The target is ribosomal processing cysteine protease Prp from Lactobacillaceae.

Target sequence: MINACLFRKDSRLSGFELSGHADSGEYGQDIVCAAVSVLSINTINSLEKLAGVVLEKELDDLNGGFMKVSVDDSDLDDPKVQLLLESLELGLRDIEISYHEYIHVK

Starting antibody Fv, with heavy (HC) and light (LC) chains each numbered sequentially: VH: QVQLQESGPGLVKPSQTLSLTCSFSGFSLNSMIYAEGWIRQPSGKGLEWLAHILKRVLPFYNPSLKSRLTISKDTSKNQVSLKITSVTAADTAVYFCARIPLLKQAIDSWGQGTLVTVSS VL: DIQMTQSTSSLSASVGDRVTITCRASQSILGNLNWYQQKPGKAVKLLIYWADKLESGVPSRFSGSGSGTDYTLTISSLQQEDFATYFCQQLNFFTSTFGQGTKLEIK

In silico complex, binder last:
């Protein structure tokens, strides 16, 4: 199961964390892992390329079952930042609706 | 330290299936942030992308070759494999496996390559 | 399909020269353009990713630039060890295409 956690400061989205099993051998888990990977990577790249922010990223390169991303407080009021993080939340919760056995969004 | 090692048959006869395996060490193929793939290079020629795979369920293939290609990933053996059906002399090349960090969208690690010759 | 064109197949220069290698995409890309160095008997090495980002451990004399369809790799002061073939590549989640390569020969 993937655990996705959206971070907030004063009602503003400030980052996210993904953790859990990346590959259980089940088709549904593999699909959910792939979808979450594409959404999260695209959001990171969009924040850096389109919103121009510098992100703090913590990655587990050995096992690939952990990613933590944080936006600096000085960037949280940027409407581009909030829109991109809200888009990620929307996508993750939509996956959870169809695949709640494979992902939990908090 | 990540290491990639290709293993292949060396010599394959025309019309047969070419099978290649890449063994990864120092790195788990059970990753949300990497893809893996295959590149080839005929002697004296350029690099040609063949395929890459995101998780075990999202393979992507060179459109000109896709009807003959199958890429697969076995996470329990830490291996990525490529099959090419109905080979001809045009498939003679050095074959490289590759690791692709998704945040870079670039190949950060290449194997040393393995030569496969298609000949009668 | 996106085609990547390196119009110069080989190029000669002297140690200390500034060298520029060009790469053109058949349609505009979003800067997901990479540069690689290939030497005989050695593993292929990533130099530049995202058009202008230097890979860790790559000497600072290498730089990349460009946007849209036109991209360049620059070596600011050519060294003896820079004799190699250089490839550009477009890579995204779905597909990849390499340029034909530019062989850099040192006089």
């Amino acid at each position: 199961m993937i655990n996705a956690c959206l971070f907030r400061k004063d009602s503003r989205l400030s980052g996210f964390e993904l953790s859990g099993h990346a590959d259980s051998g089940e088709y549904g888990q593999d699909i959910v892992c792939a979808a979450v990977s594409v959404l999260s990577i695209n959001t990171i790249n969009s924040l850096e390329k389109l919103a121009g922010v510098v992100l703090e990223k913590e990655l587990d390169d050995l096992n690939g079952g952990f990613m933590k991303v944080s936006v600096d407080d000085s960037d949280l009021d940027d409407p581009k930042v909030q829109l991109l993080l809200e888009s990620l939340e929307l996508g993750l919760r939509d996956i959870e609706i169809s695949y709640h056995e494979y992902i939990h969004v908090k | 330290q990540v290491q990639l090692q290709e293993s292949g048959p060396g010599l394959v006869k025309p019309s047969q299936t070419l099978s290649l395996t890449c063994s990864f060490s120092g790195f788990s193929l059970n990753s949300m942030i990497y893809a893996e793939g295959w590149i080839r290079q005929p002697s004296g020629k350029g690099l040609e992308w063949l395929a890459h795979i995101l998780k075990r369920v999202l393979p992507f293939y060179n459109p000109s070759l896709k009807s003959r290609l199958t890429i697969s990933k076995d996470t329990s053996k830490n291996q990525v494999s490529l099959k090419i059906t109905s080979v001809t002399a045009a498939d003679t090349a050095v074959y490289f496996c590759a690791r692709i960090p998704l945040l870079k969208q670039a190949i950060d690690s290449w194997g040393q390559g393995t030569l496969v010759t298609v000949s009668s | 399909d996106i085609q990547m064109t390196q119009s110069t197949s080989s190029l000669s220069a002297s140690v200390g020269d500034r060298v520029t290698i060009t790469c053109r995409a058949s349609q505009s890309i979003l800067g997901n353009l990479n540069w690689y160095q290939q030497k005989p008997g050695k593993a292929v090495k990533l130099l530049i990713y995202w058009a202008d980002k230097l890979e860790s451990g790559v000497p600072s004399r290498f730089s990349g630039s460009g946007s849209g369809t036109d991209y360049t790799l620059t070596i600011s002061s050519l060294q003896q060890e820079d004799f190699a073939t250089y490839f550009c590549q477009q890579l995204n989640f779905f597909t990849s295409t390499f340029g034909q390569g530019t062989k850099l020969e040192i006089k």

All structures and binding effects described here are computed rather than measured.

## Mutant 1

Carrying HC I33L+K55A, the modelled complex appears about as stable as the starting one. In CDR-H1, leucine at HC 33 trades target L59 for another nonpolar partner, M67. In CDR-H2, alanine at HC 55 touches target C33 and A34 just as lysine does, which suggests that this contact needs no charge. Neither substitution is kept.

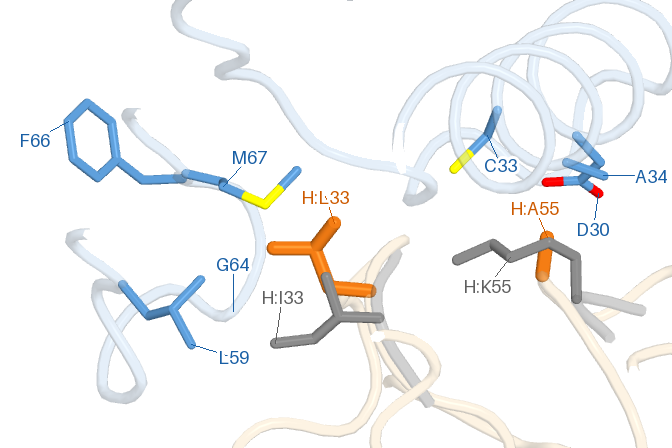
HC I33L+K55A near target C33, A34, L59 and M67, with old side chains in gray, new ones in orange and target residues in blue. Throughout, dashed lines are the polar contacts of just the one model drawn; the text counts only contacts that most of the models share.

## Mutant 2

The HC V57E+L103V change is predicted to hurt binding. In the starting design, HC V57 in CDR-H2 rests against target Y27, D30 and I31, and HC L103 in CDR-H3 covers target I41, I44 and L59. The mutant cannot be placed reliably, so the causes are inferred: glutamate may repel target D30, and valine may fall short of the hydrophobic patch.

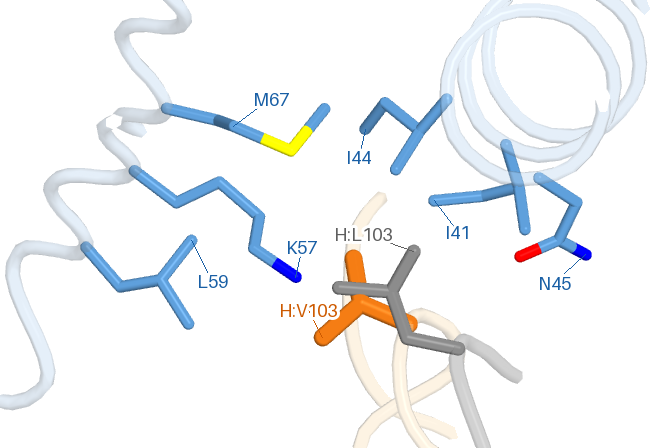
HC L103V with target I41, I44, N45 and L59.

## Mutant 3

According to the model, HC N30G+K55L likely has little effect on binding. Glycine at HC 30 in CDR-H1 gives up asparagine's contact with target D23 and forms a backbone hydrogen bond with A22. Leucine at HC 55 keeps lysine's partners, target C33 and A34. The starting design remains the best design so far.

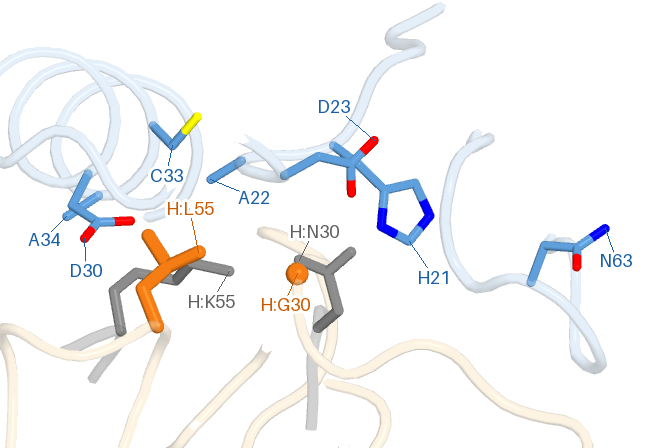
HC N30G+K55L with target A22, D23, C33 and A34.

## Mutant 4

For HC K55F+Q105R, predicted affinity goes up. The ring at HC 55 keeps target C33 and A34 and extends to H21 and S37. In CDR-H3, HC Q105 has no lasting contact, whereas the longer arginine hydrogen bonds to target N45. Elsewhere, HC R99 gains a salt bridge with target D61. Either substitution could be responsible, and both are carried forward in the best design so far.

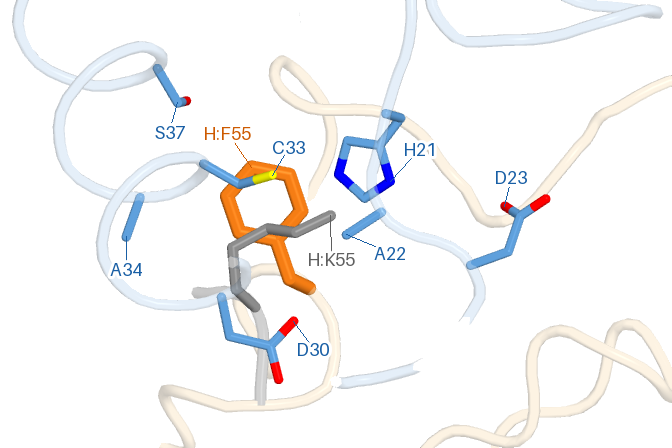
HC K55F with target H21, C33, A34 and S37.

## Mutant 5

HC M32Y+F55E gives a binder predicted to be about as tight as the best design so far. HC M32 in CDR-H1 sits among target I2, L18 and H21. Tyrosine keeps L18, spreads over G65, F66 and M67, and hydrogen bonds to the G20 backbone. Glutamate at HC 55 hydrogen bonds to target S37 but loses H21, and the HC R99 salt bridge disappears. Gains and losses may cancel, and the pair is not kept.

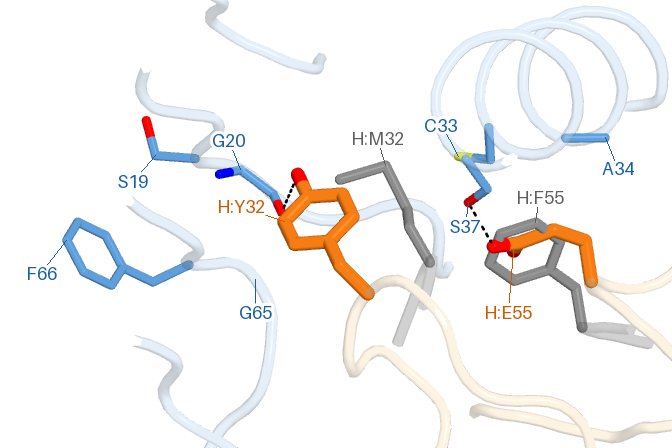
HC M32Y+F55E with target G20, A34, S37, G65 and F66.

## Mutant 6

HC S31I+L103T is computed to be strongly unfavorable for binding. Before the change, HC S31 in CDR-H1 only grazes target H21, while HC L103 lies against I41 and I44 on a target helix. No dependable structure emerges for the mutant. A small, polar threonine would cover those isoleucines poorly, although added bulk at HC 31 could also disturb its loop.

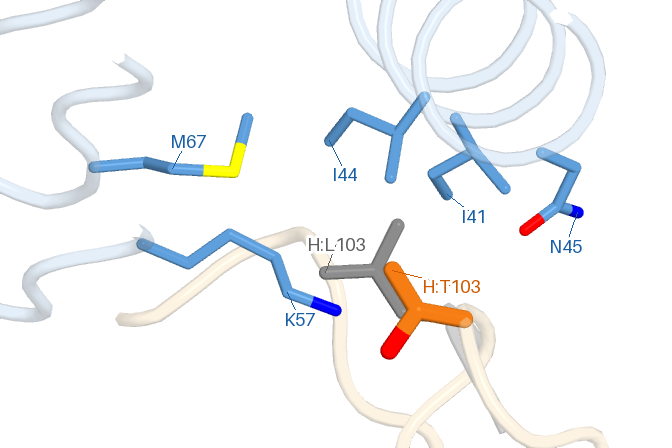
HC L103T with target I41, I44, N45 and K57.

## Mutant 7

With HC F27T+I33Y, the modelled complex looks as stable as that of the best design so far. Threonine at HC 27 in CDR-H1 replaces ring packing against target D61 with a hydrogen bond to its backbone. Tyrosine at HC 33 retains target I41, L59 and M67 and adds a hydrogen bond to S40. There seems to be room for a larger residue here, but the pair brings no clear gain and is dropped.

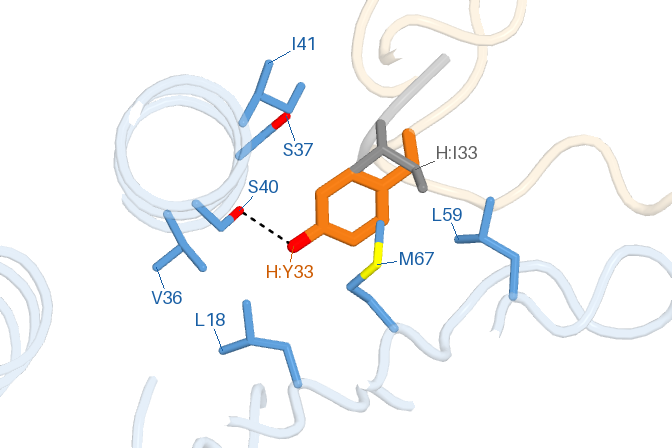
HC I33Y with target S40, I41, L59 and M67.

## Mutant 8

The HC R99F+L103V change is expected to hurt binding badly. Phenylalanine cannot replace the salt bridge between HC R99 in CDR-H3 and target D61, and valine has less reach than HC L103 toward target I41 and I44. The mutant's binding mode is too uncertain to show new contacts. HC 103 is shared with the earlier setbacks, though it has not been changed alone.

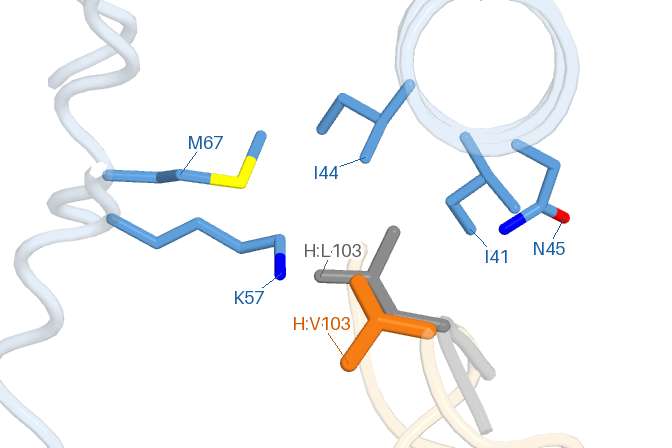
HC L103V laid onto the earlier design's pose, with target I41, I44 and N45.

## Mutant 9

From what the model says, HC M32H+R56N likely leaves binding unchanged. Histidine at HC 32 moves from target I2, L18 and H21 to C33 and S37, keeping the backbone hydrogen bond to S37. Asparagine at HC 56 in CDR-H2 loses the salt bridge with target D30 and only brushes A22 and S24. The contacts do not explain why this costs so little. Neither substitution is kept.

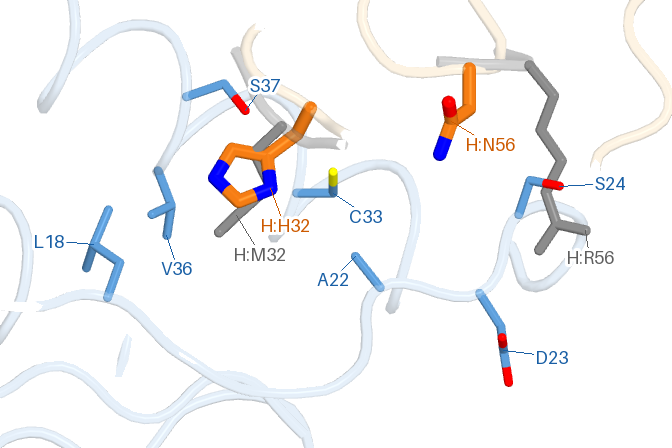
HC M32H+R56N with target A22, S24, C33 and S37.

## Mutant 10

For HC M32F+P101D, predicted affinity rises sharply. Phenylalanine at HC 32 leaves target I2 but keeps L18, H21 and the backbone hydrogen bond to S37, and adds S19, G65, F66 and M67. A rigid, nonpolar ring plausibly fills this pocket better than flexible methionine. HC N30 gains a backbone hydrogen bond with target G65, while HC Y34 and R99 lose their polar links to target D61.

HC 101 in CDR-H3 makes no persistent target contact as proline or aspartate, but it could contribute through loop shape. Both substitutions enter the best design so far.

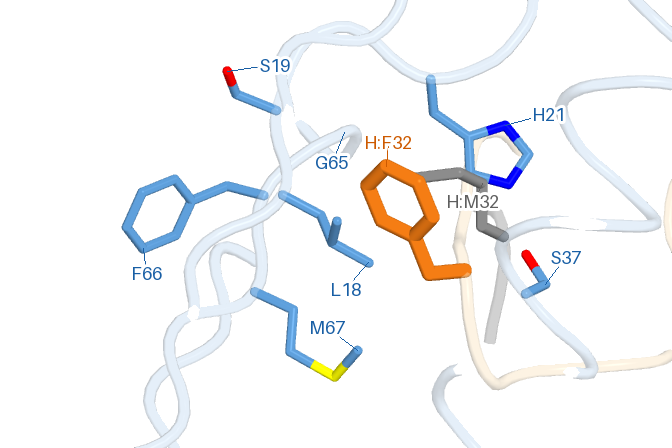
HC M32F with target L18, S19, H21, G65, F66 and M67.

## Mutant 11

HC N30L+F32T yields a binder predicted to be much looser than the best design so far. HC N30 hydrogen bonds to target H21 and, through its backbone, to G65, whereas leucine merely skims them. Threonine at HC 32 loses the ring's broad packing and makes only glancing contact with target C33, S37 and I41. Lost hydrogen bonds and an underfilled pocket may both contribute.

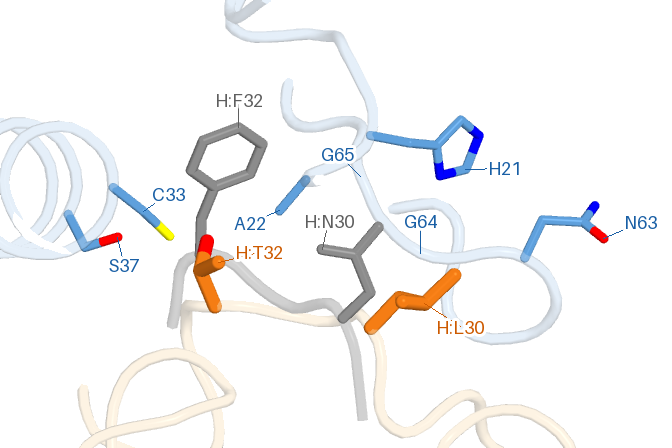
HC N30L+F32T with target H21, C33, S37 and G65.

## Mutant 12

HC S28H+F32M is predicted to be unfavorable for binding. Histidine at HC 28 in CDR-H1 keeps the backbone hydrogen bond with target D61 and adds contact with N63. Methionine at HC 32 retains target L18 but shifts toward I2, C33 and V36, away from G65, F66 and M67. The backbone hydrogen bonds of HC N30 to target G65 and HC S31 to target H21 also go, suggesting that the ring helps seat its neighbors.

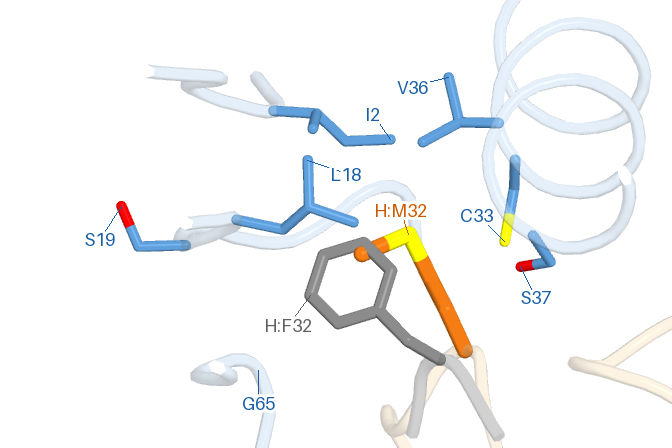
HC F32M with target I2, L18, C33, V36 and S37.

## Mutant 13

Carrying HC F32M+F55A, the modelled complex appears far less stable than that of the best design so far. Methionine again gives up target G65, F66 and M67, and the same backbone bonds from HC N30 and S31 are lost. Alanine at HC 55 touches only target C33 and A34, where phenylalanine spans A34, S37, V38 and I41. With both rings removed together, their shares of the loss cannot be separated.

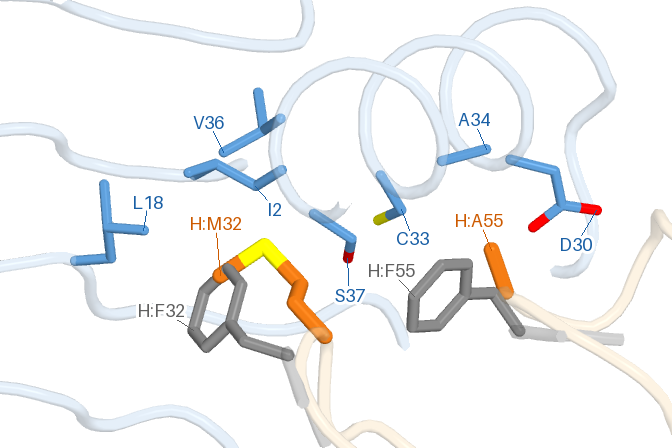
HC F32M+F55A with target I2, L18, C33, A34 and S37.

## Mutant 14

The HC F32M+I33T change is computed to weaken binding greatly. Methionine at HC 32 packs against just target L18 and C33. Threonine at HC 33 holds target M67 but loses I41 and L59, as might be expected of a shorter, more polar side chain. HC N30 and S31 also lose hydrogen bonds to the target, so the disturbance appears to spread along CDR-H1.

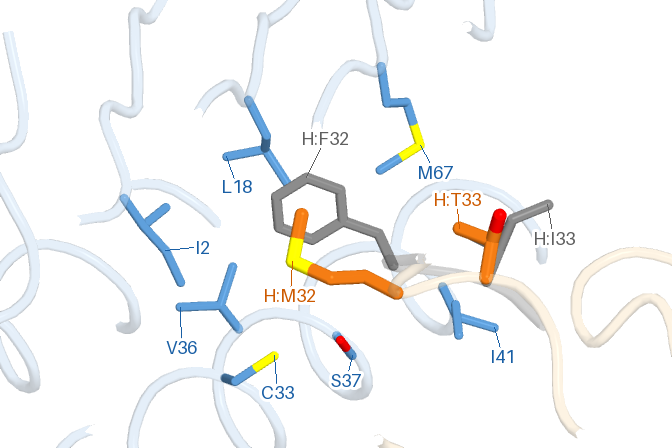
HC F32M+I33T with target L18, C33, I41 and M67.

## Mutant 15

The model suggests that HC S28R+S31Q has no real effect on binding. Arginine at HC 28 preserves the backbone hydrogen bond with target D61 and leans on L62 and N63. Glutamine at HC 31 bonds to the backbone of target D60 in place of serine's link to H21. HC N30 and F32 stop packing against target H21, which may offset the gains. The pair is not kept.

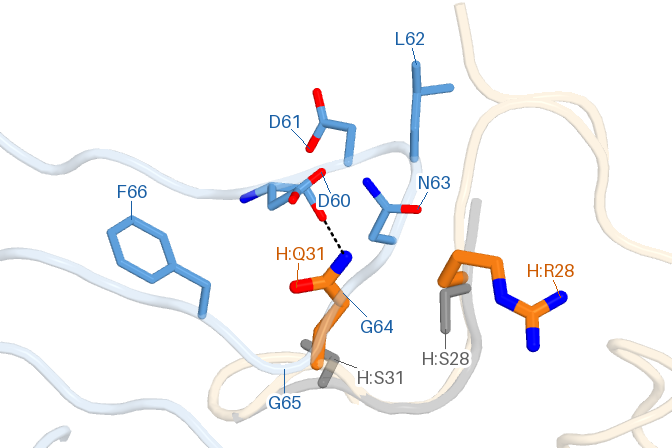
HC S28R+S31Q with target D60, D61, L62 and N63.

## Mutant 16

For HC F55A+F60S, predicted affinity goes up. Alanine at HC 55 keeps target A34 but gives up S37, V38 and I41. HC 60, also in CDR-H2, has no stable target contact before or after. Meanwhile, HC F32 gains target V36, and HC R56 gains packing against target G25 and D30.

The loops may settle more closely, since the substituted residues' own contacts do not explain the result. Unlike mutant 13, this one pairs HC A55 with HC F32. Both substitutions are carried forward in the best design so far.

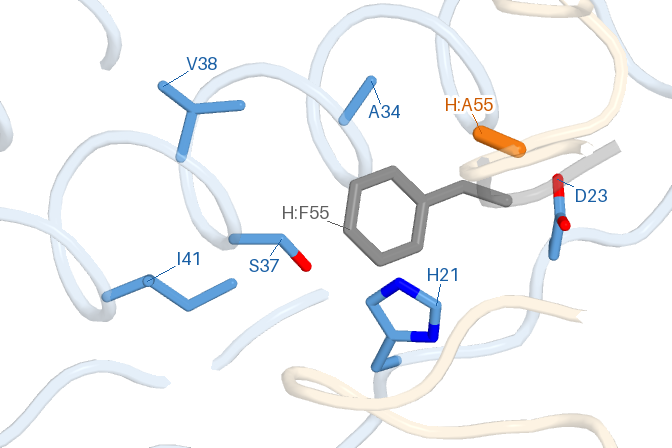
HC F55A with target A34, S37, V38 and I41.

## Mutant 17

HC R56G+L103N produces a binder expected to be far looser than the best design so far. Glycine at HC 56 loses target D23, G25 and D30. Nearby, HC V57 loses target Y27 and I31, and HC K73 loses its salt bridge with target D23. Asparagine at HC 103 hydrogen bonds to target N45 and E48 but leaves I41, I44 and K57. The new polar bonds apparently cannot make up for the contacts lost in both loops.

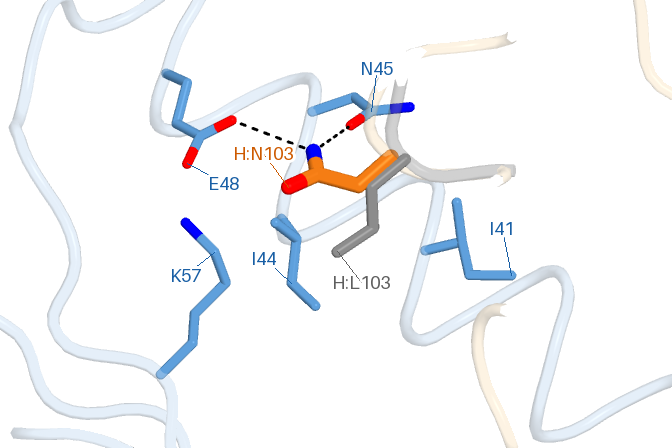
HC L103N with target I41, I44, N45 and E48.

## Final design

The best design overall is mutant 16, which carries HC M32F+K55A+F60S+P101D+Q105R relative to the start. It is predicted to bind far better than the starting design, and its interface is modelled with confidence.

Final sequence: VH: QVQLQESGPGLVKPSQTLSLTCSFSGFSLNSFIYAEGWIRQPSGKGLEWLAHILARVLPSYNPSLKSRLTISKDTSKNQVSLKITSVTAADTAVYFCARIDLLKRAIDSWGQGTLVTVSS VL: DIQMTQSTSSLSASVGDRVTITCRASQSILGNLNWYQQKPGKAVKLLIYWADKLESGVPSRFSGSGSGTDYTLTISSLQQEDFATYFCQQLNFFTSTFGQGTKLEIK

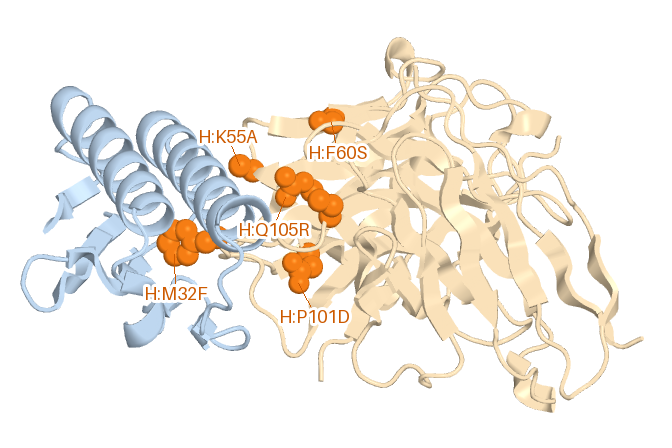
The final complex, with the target in pale blue, the binder in pale orange and side chains that differ from the start as orange spheres.

## What this target wants from a binder

In CDR-H1, the predictions favor phenylalanine at HC 32, in the pocket lined by target L18, H21, V36, G65, F66 and M67. Mutants with the more polar tyrosine or histidine only match their methionine parent, and every mutant that removes the phenylalanine fares worse. HC 33 suits a sizeable, mostly hydrophobic residue facing target I41, L59 and M67. Asparagine at HC 30 supplies hydrogen bonds beside the pocket.

In CDR-H3, they favor leucine at HC 103 against target I41 and I44, with HC L102 and LC F93 also covering I41 and HC R105 reaching target N45. In CDR-H2, HC R56 and V57 cover the target surface around D23, Y27 and D30. HC 55 accepts varied side chains, and alanine suffices alongside HC F32 and S60.

The predictions argue against short or polar residues at HC 103, and against replacing HC F32, even in exchange for new contacts nearby. Threonine at HC 33, glycine at HC 56 and glutamate at HC 57 also warrant caution. Because all substitutions come in pairs, these preferences are inferences, firmest at HC 32 and HC 103, where the pattern repeats.